Designing a minibinder against a phage tail assembly protein

Target, a phage tail assembly protein: MKLIDKAKAHFDSLEIKEILIPEWSEGDEVLKIYAKPLTLSEMSKLQKYAKDDDVALMAYCLLYKALDSDGEKVFDLSDKHTLMNGVDKDVLARVATEIMSAPTVEEQAKK

Starting binder: HEEEIEELEAKLAETIAYIVRLLRIIARLAAQAAEEIREIIENGDEEEIEEEIAEAIERYAIQILFRARALRYLIREAPERIERLEELENQ

Folding the sequences together gives this model.
């Protein structure tokens, strides 16, 4: 096994947060997304992208951090406008706040 | 009408829970920042103390401000839900 594969396995073992989104579900299954912890670099970058727009910051959190069960991004950057303007803002805010309130990689290391 | 009240009460309770969670995180980060700055002052090289404090402040500010923006949004939304709930209860 290559060293790079071991490094990736360690990163993949980091705590992944499961977020339920019942409002976007189809049928009887509750929609789920997953998010890995944010890093300081990610927090800094997303705040720069969003500037003074807190709704944009929330949208960027989903665009960059929301994963499906296979670890693939659920959204892409073309979805930004819809996330900001075409969905229930209470749902956007709840999902983004779950991502934003999770401990960072750096915060988890201090324990 | 009763169902709408119950939904608003649940949403408000959820909003308050997130506000409290975010406040606790920010408070913990502020306490950690103060402790780290105290440690730098007590143990730092006189020529490097100012830079080390500035770097620590920046790291904690990034983390605190990130959560504060979510907190700011939620705090603005809670009064509107309280007002709507009061309107429904007066009907």
């Amino acid at each position: 096994m290559k060293l790079i594969d071991k490094a990736k396995a360690h990163f993949d073992s980091l705590e992944i947060k499961e977020i339920l989104i019942p409002e976007w579900s189809e049928g009887d299954e509750v929609l789920k997304i997953y998010a890995k912890p944010l890093t300081l670099s990610e927090m800094s970058k997303l705040q720069k992208y969003a500037k003074d727009d807190d709704v944009a910051l929330m949208a960027y959190c989903l665009l960059y951090k929301a994963l499906d069960s296979d670890g693939e991004k659920v959204f892409d950057l073309s979805d930004k406008h819809t996330l900001m303007n075409g969905v229930d803002k209470d749902v956007l805010a709840r999902v983004a706040t779950e991502i934003m309130s999770a401990p960072t990689v750096e915060e988890q290391a201090k324990k | 009408h009763e169902e709408e009240i119950e939904e608003l009460e649940a949403k408000l309770a959820e909003t308050i829970a997130y506000i409290v969670r975010l406040l606790r995180i920010i408070a913990r980060l502020a306490a950690q920042a103060a402790e780290e700055i105290r440690e730098i002052i007590e143990n730092g090289d006189e020529e490097e103390i100012e830079e080390e404090i500035a770097e620590a402040i920046e790291r904690y500010a990034i983390q605190i401000l990130f959560r504060a923006r979510a907190l700011r949004y939620l705090i603005r939304e809670a009064p509107e839900r309280i007002e709507r709930l009061e309107e429904l209860e007066n009907q």

All structures and binding effects described here are computed predictions, not laboratory measurements.

1. Is the binder mutant Ala70→Val likely to gain or lose affinity? Result: Likely to gain. On the binder's second helix, alanine touches target Met100, while valine also reaches Met58, probably filling spare hydrophobic space. This mutant becomes the parent, the best design so far, on which further substitutions are made.

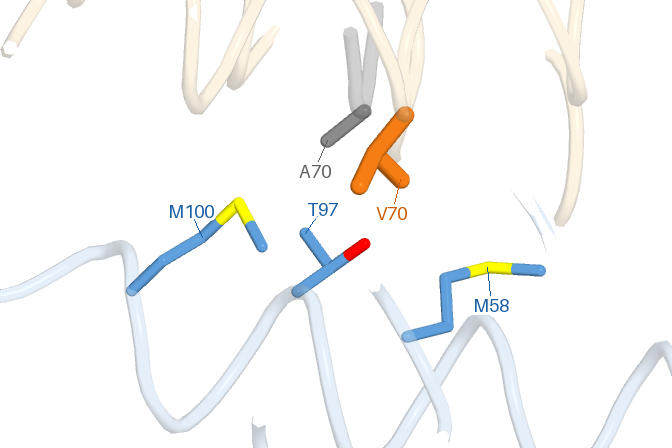
Ala70→Val beside target Met58, Thr97 and Met100, with the old side chain gray, the new one orange and target residues blue. Throughout, dashed lines are the polar contacts of just the one model drawn; only those that persist from model to model count as bonds in the text.

2. Does Arg67→Tyr help or hurt? Result: It is predicted to hurt. This second-helix arginine hydrogen-bonds to the target backbone at Met100 and Ala102. Tyrosine adds packing against target Met43 but loses the Ala102 bond, suggesting that arginine's reach and multiple donors suit these backbone carbonyls. The parent stays.

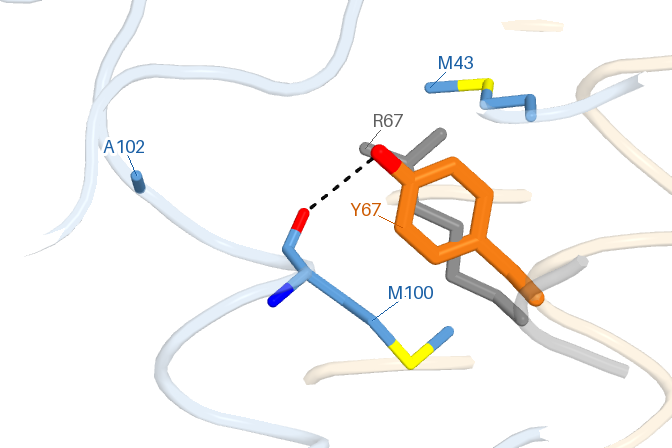
Arg67→Tyr near target Met43, Met100 and Ala102.

3. Say we introduce Tyr18→Asp + Arg67→Tyr: gain, loss or no real change in binding? Result: A large predicted loss. On the first helix, Tyr18 lies against target Arg94, Thr97 and Glu98, hydrogen-bonding to the last; aspartate only grazes Arg94. Tyr67 again misses target Ala102. Weakening both helices' contacts together may explain the drop, and neither substitution is kept.

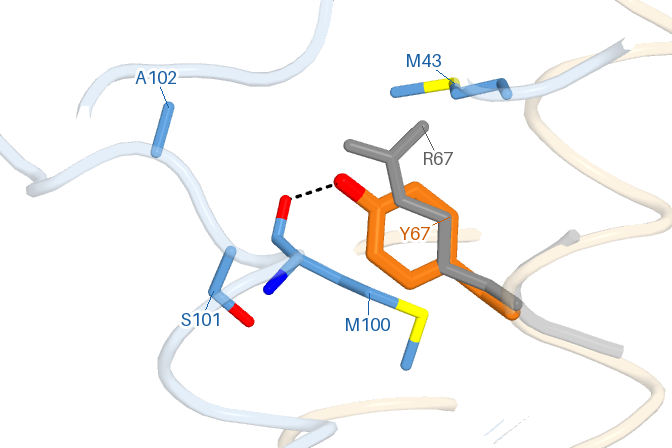
Arg67→Tyr near target Met43, Met100, Ser101 and Ala102.

4. Is Leu29→Gln + Phe66→Tyr likely to gain or lose affinity? Result: Likely to lose. On the first helix, Gln29 hydrogen-bonds to target Glu107, which leucine hardly reached. On the second, Phe66 nestles among target Leu38, Met43, Leu46, Gln47, Leu57 and Met100. Tyrosine gains a backbone hydrogen bond with Gln47 but loses Leu46. Its hydroxyl may suit this greasy pocket poorly, though either substitution could be responsible. The parent stays.

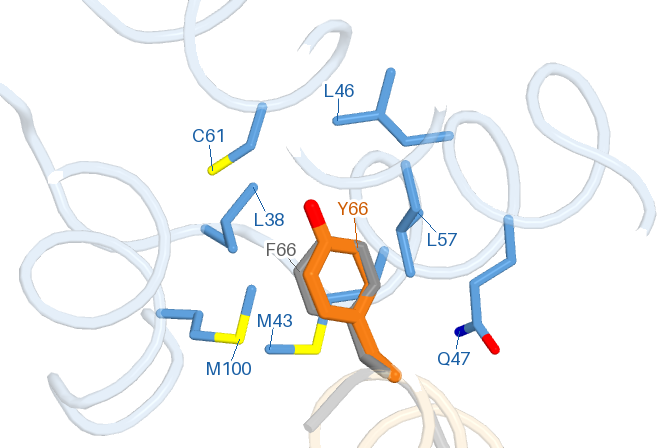
Phe66→Tyr among target Leu38, Met43, Leu46, Gln47, Leu57 and Met100.

5. Does Leu22→Phe + Phe66→Tyr help or hurt? Result: It is predicted to hurt badly. The bulkier Phe22, on the first helix, touches the same target Thr97 and Met100 as leucine, while Tyr66 loses both target Leu46 and Leu57. Poorer pocket packing is plausible, but the two effects cannot be separated. Both substitutions are dropped.

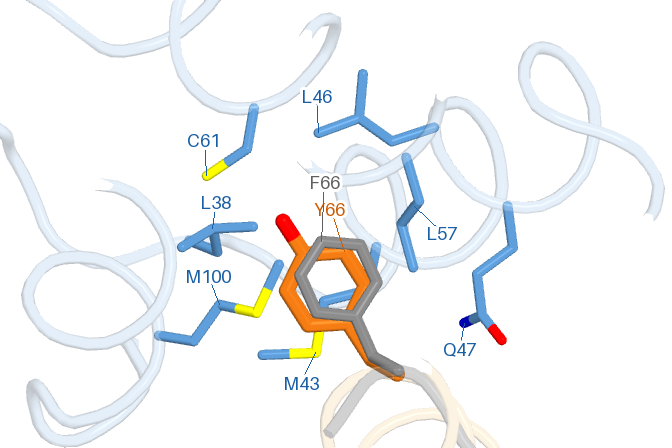
Phe66→Tyr near target Leu46, Leu57, Cys61 and Met100.

6. Suppose we make Phe66→Tyr + Arg69→Lys: gain, loss or no real change? Result: A large predicted loss. In the parent, second-helix Arg69 hydrogen-bonds to the target backbone at Gln47, Lys51 and Asp53, pairs with Asp54 and rests on Leu57. The mutant cannot be placed reliably on the target, so its contacts are unknown and it is set aside.

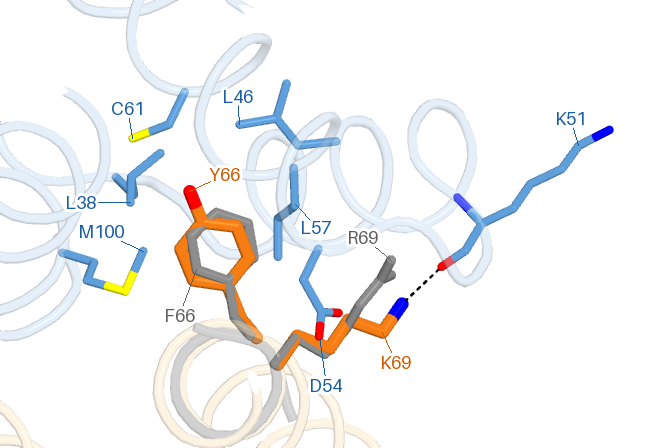
Phe66→Tyr + Arg69→Lys with target Leu38, Leu46, Lys51, Asp54, Leu57 and Met100.

7. Is Ile49→Val likely to gain or lose affinity? Result: Likely neither. This second-helix position makes no lasting target contact with either side chain, so trimming it probably matters little. The parent is unchanged.

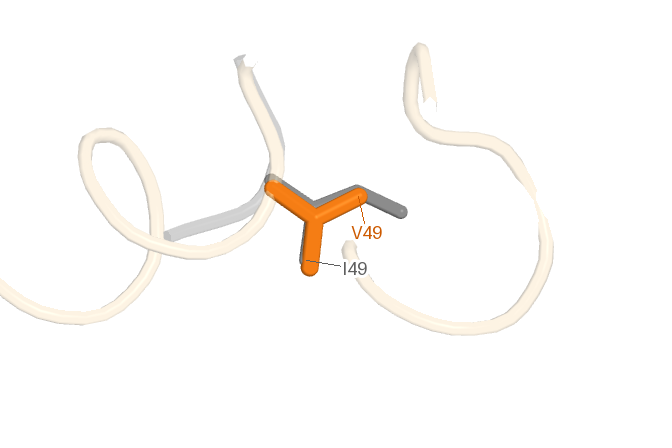
Ile49→Val, with no target residue close enough to draw.

8. Does Tyr18→Asp + Arg81→Lys help or hurt? Result: It is predicted to help. Asp18 gives up target Glu98 but now lies against Arg94 and Thr97, where its charge may complement the arginine. Lys81, on the second helix, preserves arginine's salt bridge to target Asp90, and binder Lys11 gains bridges to target Asp88 and Asp90. Neither substitution can take sole credit, and both enter the new parent.

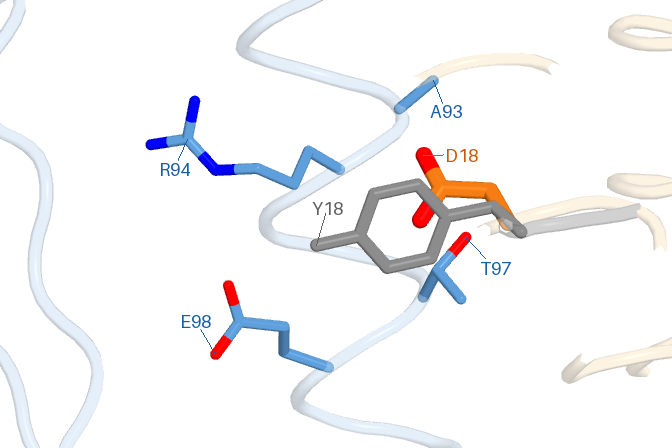
Tyr18→Asp beside target Ala93, Arg94, Thr97 and Glu98.

9. Say we put Arg67→Tyr into this parent: gain, loss or no real change? Result: A large predicted loss. Tyrosine again trades the backbone bond at target Ala102 for packing on Met43. The repeat suggests that the polar contact is worth more, and Arg67 stays.

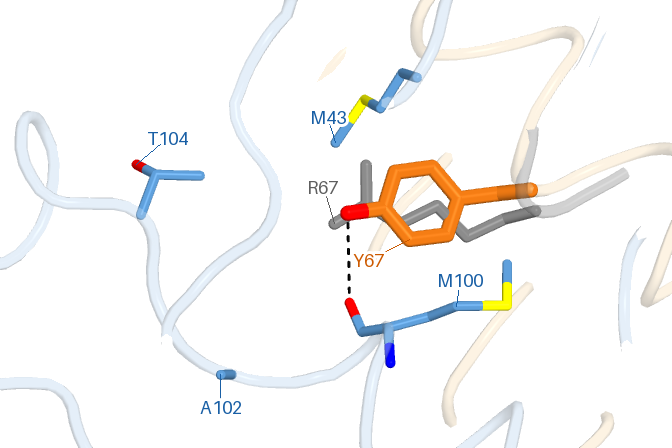
Arg67→Tyr near target Met43, Met100, Ala102 and Thr104.

10. Is Arg69→Lys alone likely to gain or lose affinity? Result: Likely to lose a great deal. No dependable bound structure emerges. Lysine keeps the charge but lacks arginine's flat guanidinium group, which is probably needed to engage the target backbone at Gln47, Lys51 and Asp53 while pairing with Asp54. Arg69 is retained.

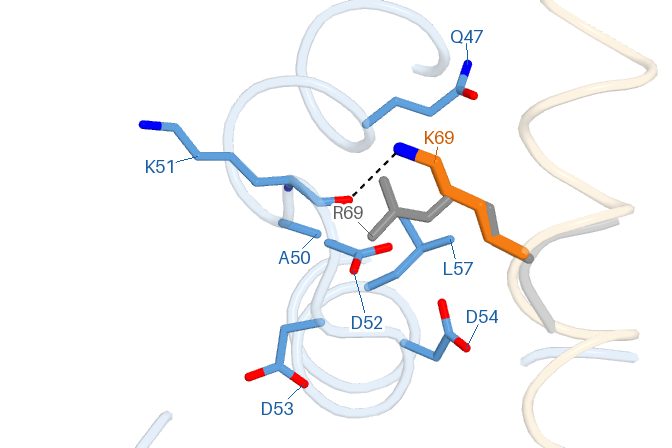
Arg69→Lys near target Gln47, Lys51, Asp53, Asp54 and Leu57.

11. Does Phe66→Ser help or hurt? Result: It is predicted to hurt. Serine hydrogen-bonds to target Gln47 and still touches Met100, but abandons Leu38, Met43, Leu46 and Leu57. A small polar group apparently cannot replace the ring in this hydrophobic pocket, so Phe66 stays.

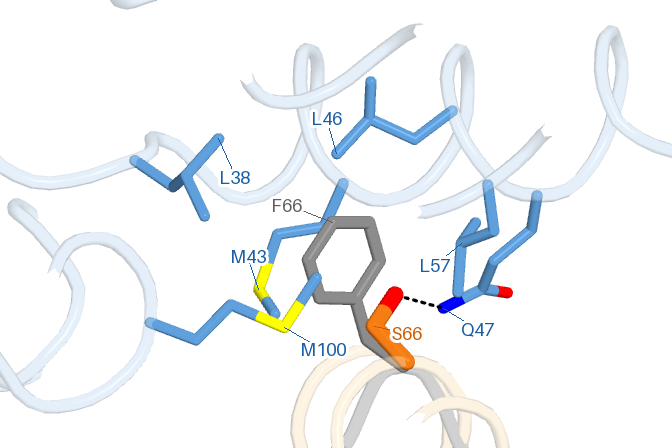
Phe66→Ser among target Leu38, Met43, Leu46, Gln47, Leu57 and Met100.

12. Suppose we make Val70→Tyr: gain, loss or no real change? Result: A large predicted loss. Tyrosine keeps valine's contacts with target Met58 and Met100 and adds Ala96 and Thr97, so lost contacts do not explain the outcome. The ring may be too bulky, or its hydroxyl too polar, for this space. Val70 stays.

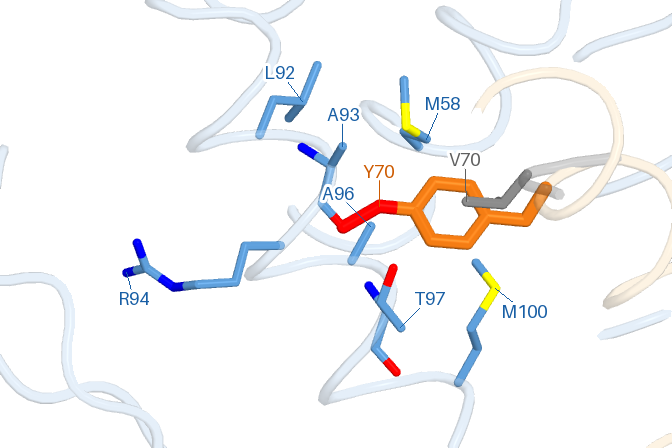
Val70→Tyr near target Met58, Ala96, Thr97 and Met100.

13. Is Ala33→Glu + Tyr73→Trp likely to gain or lose affinity? Result: Likely neither. Position 33, on the first helix, has no stable target contact before or after. On the second helix, tryptophan covers target Val55, Met58 and Ala93 as tyrosine does, and also touches Asp54 and Lys89. This patch seems to accept either ring, and the parent stays.

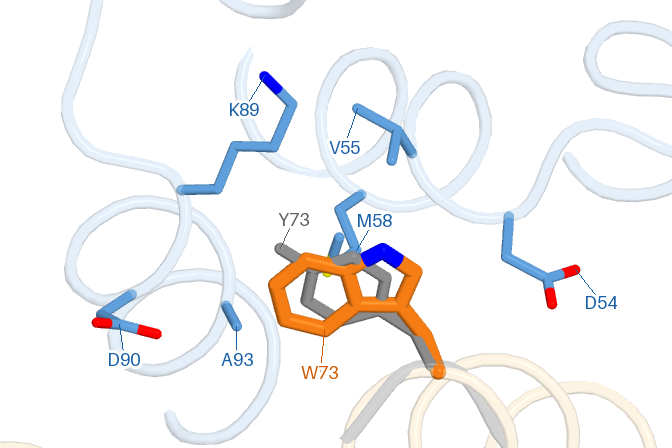
Tyr73→Trp against target Asp54, Val55, Met58, Lys89 and Ala93.

14. Does Asp18→Leu + Arg21→Gln help or hurt? Result: It is predicted to help. Leu18 meets the same target Arg94 and Thr97 as aspartate, perhaps fitting their nonpolar portions better. Nearby on the first helix, Arg21 rested on target Thr97, whereas glutamine only brushes Thr97 and Ser101. The contacts do not reveal which substitution matters, and both pass into the new parent.

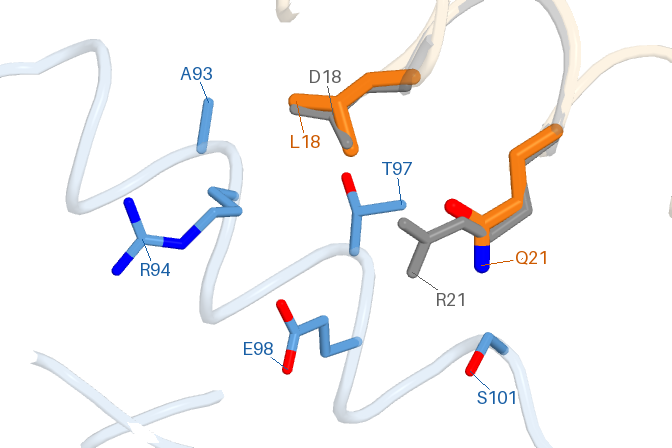
Asp18→Leu + Arg21→Gln near target Arg94, Thr97, Glu98 and Ser101.

15. Say we introduce Glu35→Ala: gain, loss or no real change? Result: No real change is predicted. Neither side chain at this first-helix position engages the target consistently, so the charge appears dispensable. The parent is kept.

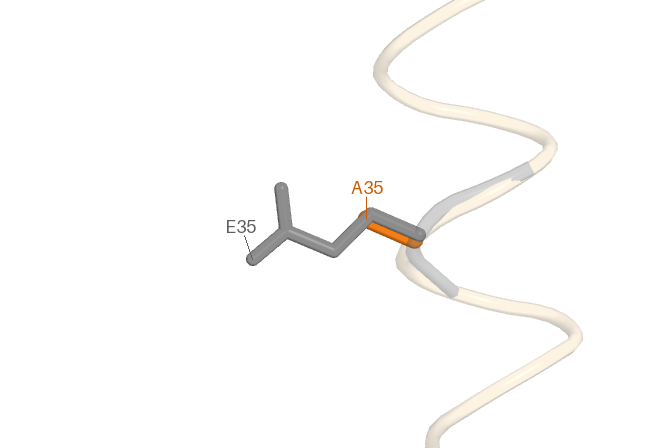
Glu35→Ala, with no target residue near enough to show.

16. Is Leu18→Tyr + Glu36→Trp likely to gain or lose affinity? Result: Likely to lose. Tyr18 keeps target Arg94 and Thr97 and restores the hydrogen bond to Glu98, while first-helix position 36 makes no sustained target contact as either residue. These contacts do not account for the loss. Neither substitution is adopted.

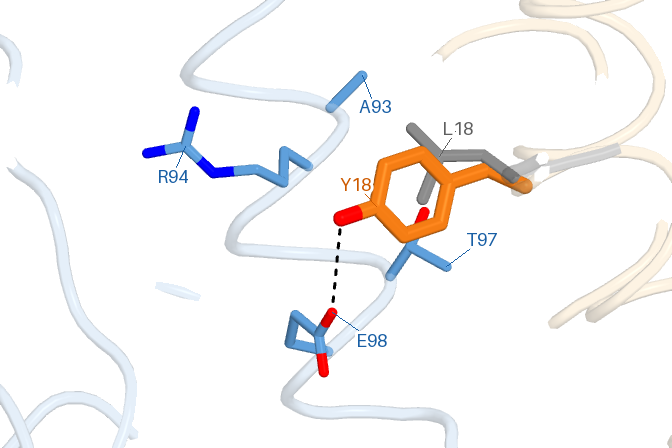
Leu18→Tyr beside target Ala93, Arg94, Thr97 and Glu98.

17. Does Ile62→Val + Tyr73→Asp help or hurt? Result: It is predicted to hurt badly. In the parent, second-helix Ile62 lies against target Met43 and Ser44, and Tyr73 covers target Val55, Met58, Lys89 and Ala93. The mutant has no trustworthy placement. Putting a charge on that largely hydrophobic patch is a plausible cause, though shortening Ile62 may contribute. The parent stays.

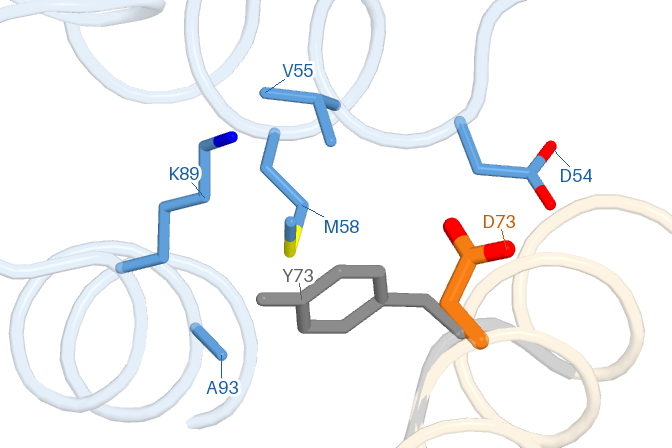
Tyr73→Asp, with the mutant overlaid on the parent's pose, near target Asp54, Val55, Met58, Lys89 and Ala93.

The best design overall is mutant 14, which differs from the start by Tyr18→Leu + Arg21→Gln + Ala70→Val + Arg81→Lys. It is predicted to bind far better, with a confidently modelled interface.

Final binder: HEEEIEELEAKLAETIALIVQLLRIIARLAAQAAEEIREIIENGDEEEIEEEIAEAIERYAIQILFRARVLRYLIREAPEKIERLEELENQ

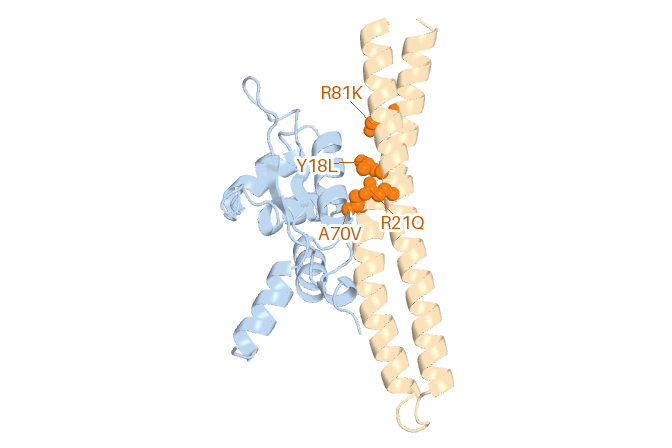
The final complex, with the target pale blue, the binder pale orange and side chains that differ from the start as orange spheres.

For this target, the predictions favor a hydrophobic center on the binder's second helix. Phe66 fills the pocket around target Leu38, Met43, Leu46 and Leu57, a compact Val70 meets target Met58 and Met100, and an aromatic residue at 73 covers target Val55, Met58 and Ala93. Beside these, the predictions favor arginines that bond to the target backbone: Arg67 at target Met100 and Ala102, and Arg69 around target Gln47 to Asp53, with a salt bridge to Asp54.

On the first helix, the best design lays Leu18 and Leu22 along target Arg94, Thr97 and Met100, while binder Lys11 and, from the second helix, Lys81 pair with target Asp90. The evidence here is softer, because these positions were never changed alone.

The predictions argue against serine at binder position 66, tyrosine at 67 or 70, and even lysine at 69. Tyrosine at 66 and aspartate at 73 are also suspect, though seen only in combinations. Substitutions away from the interface offer little, and extra contacts alone do not ensure better predicted binding.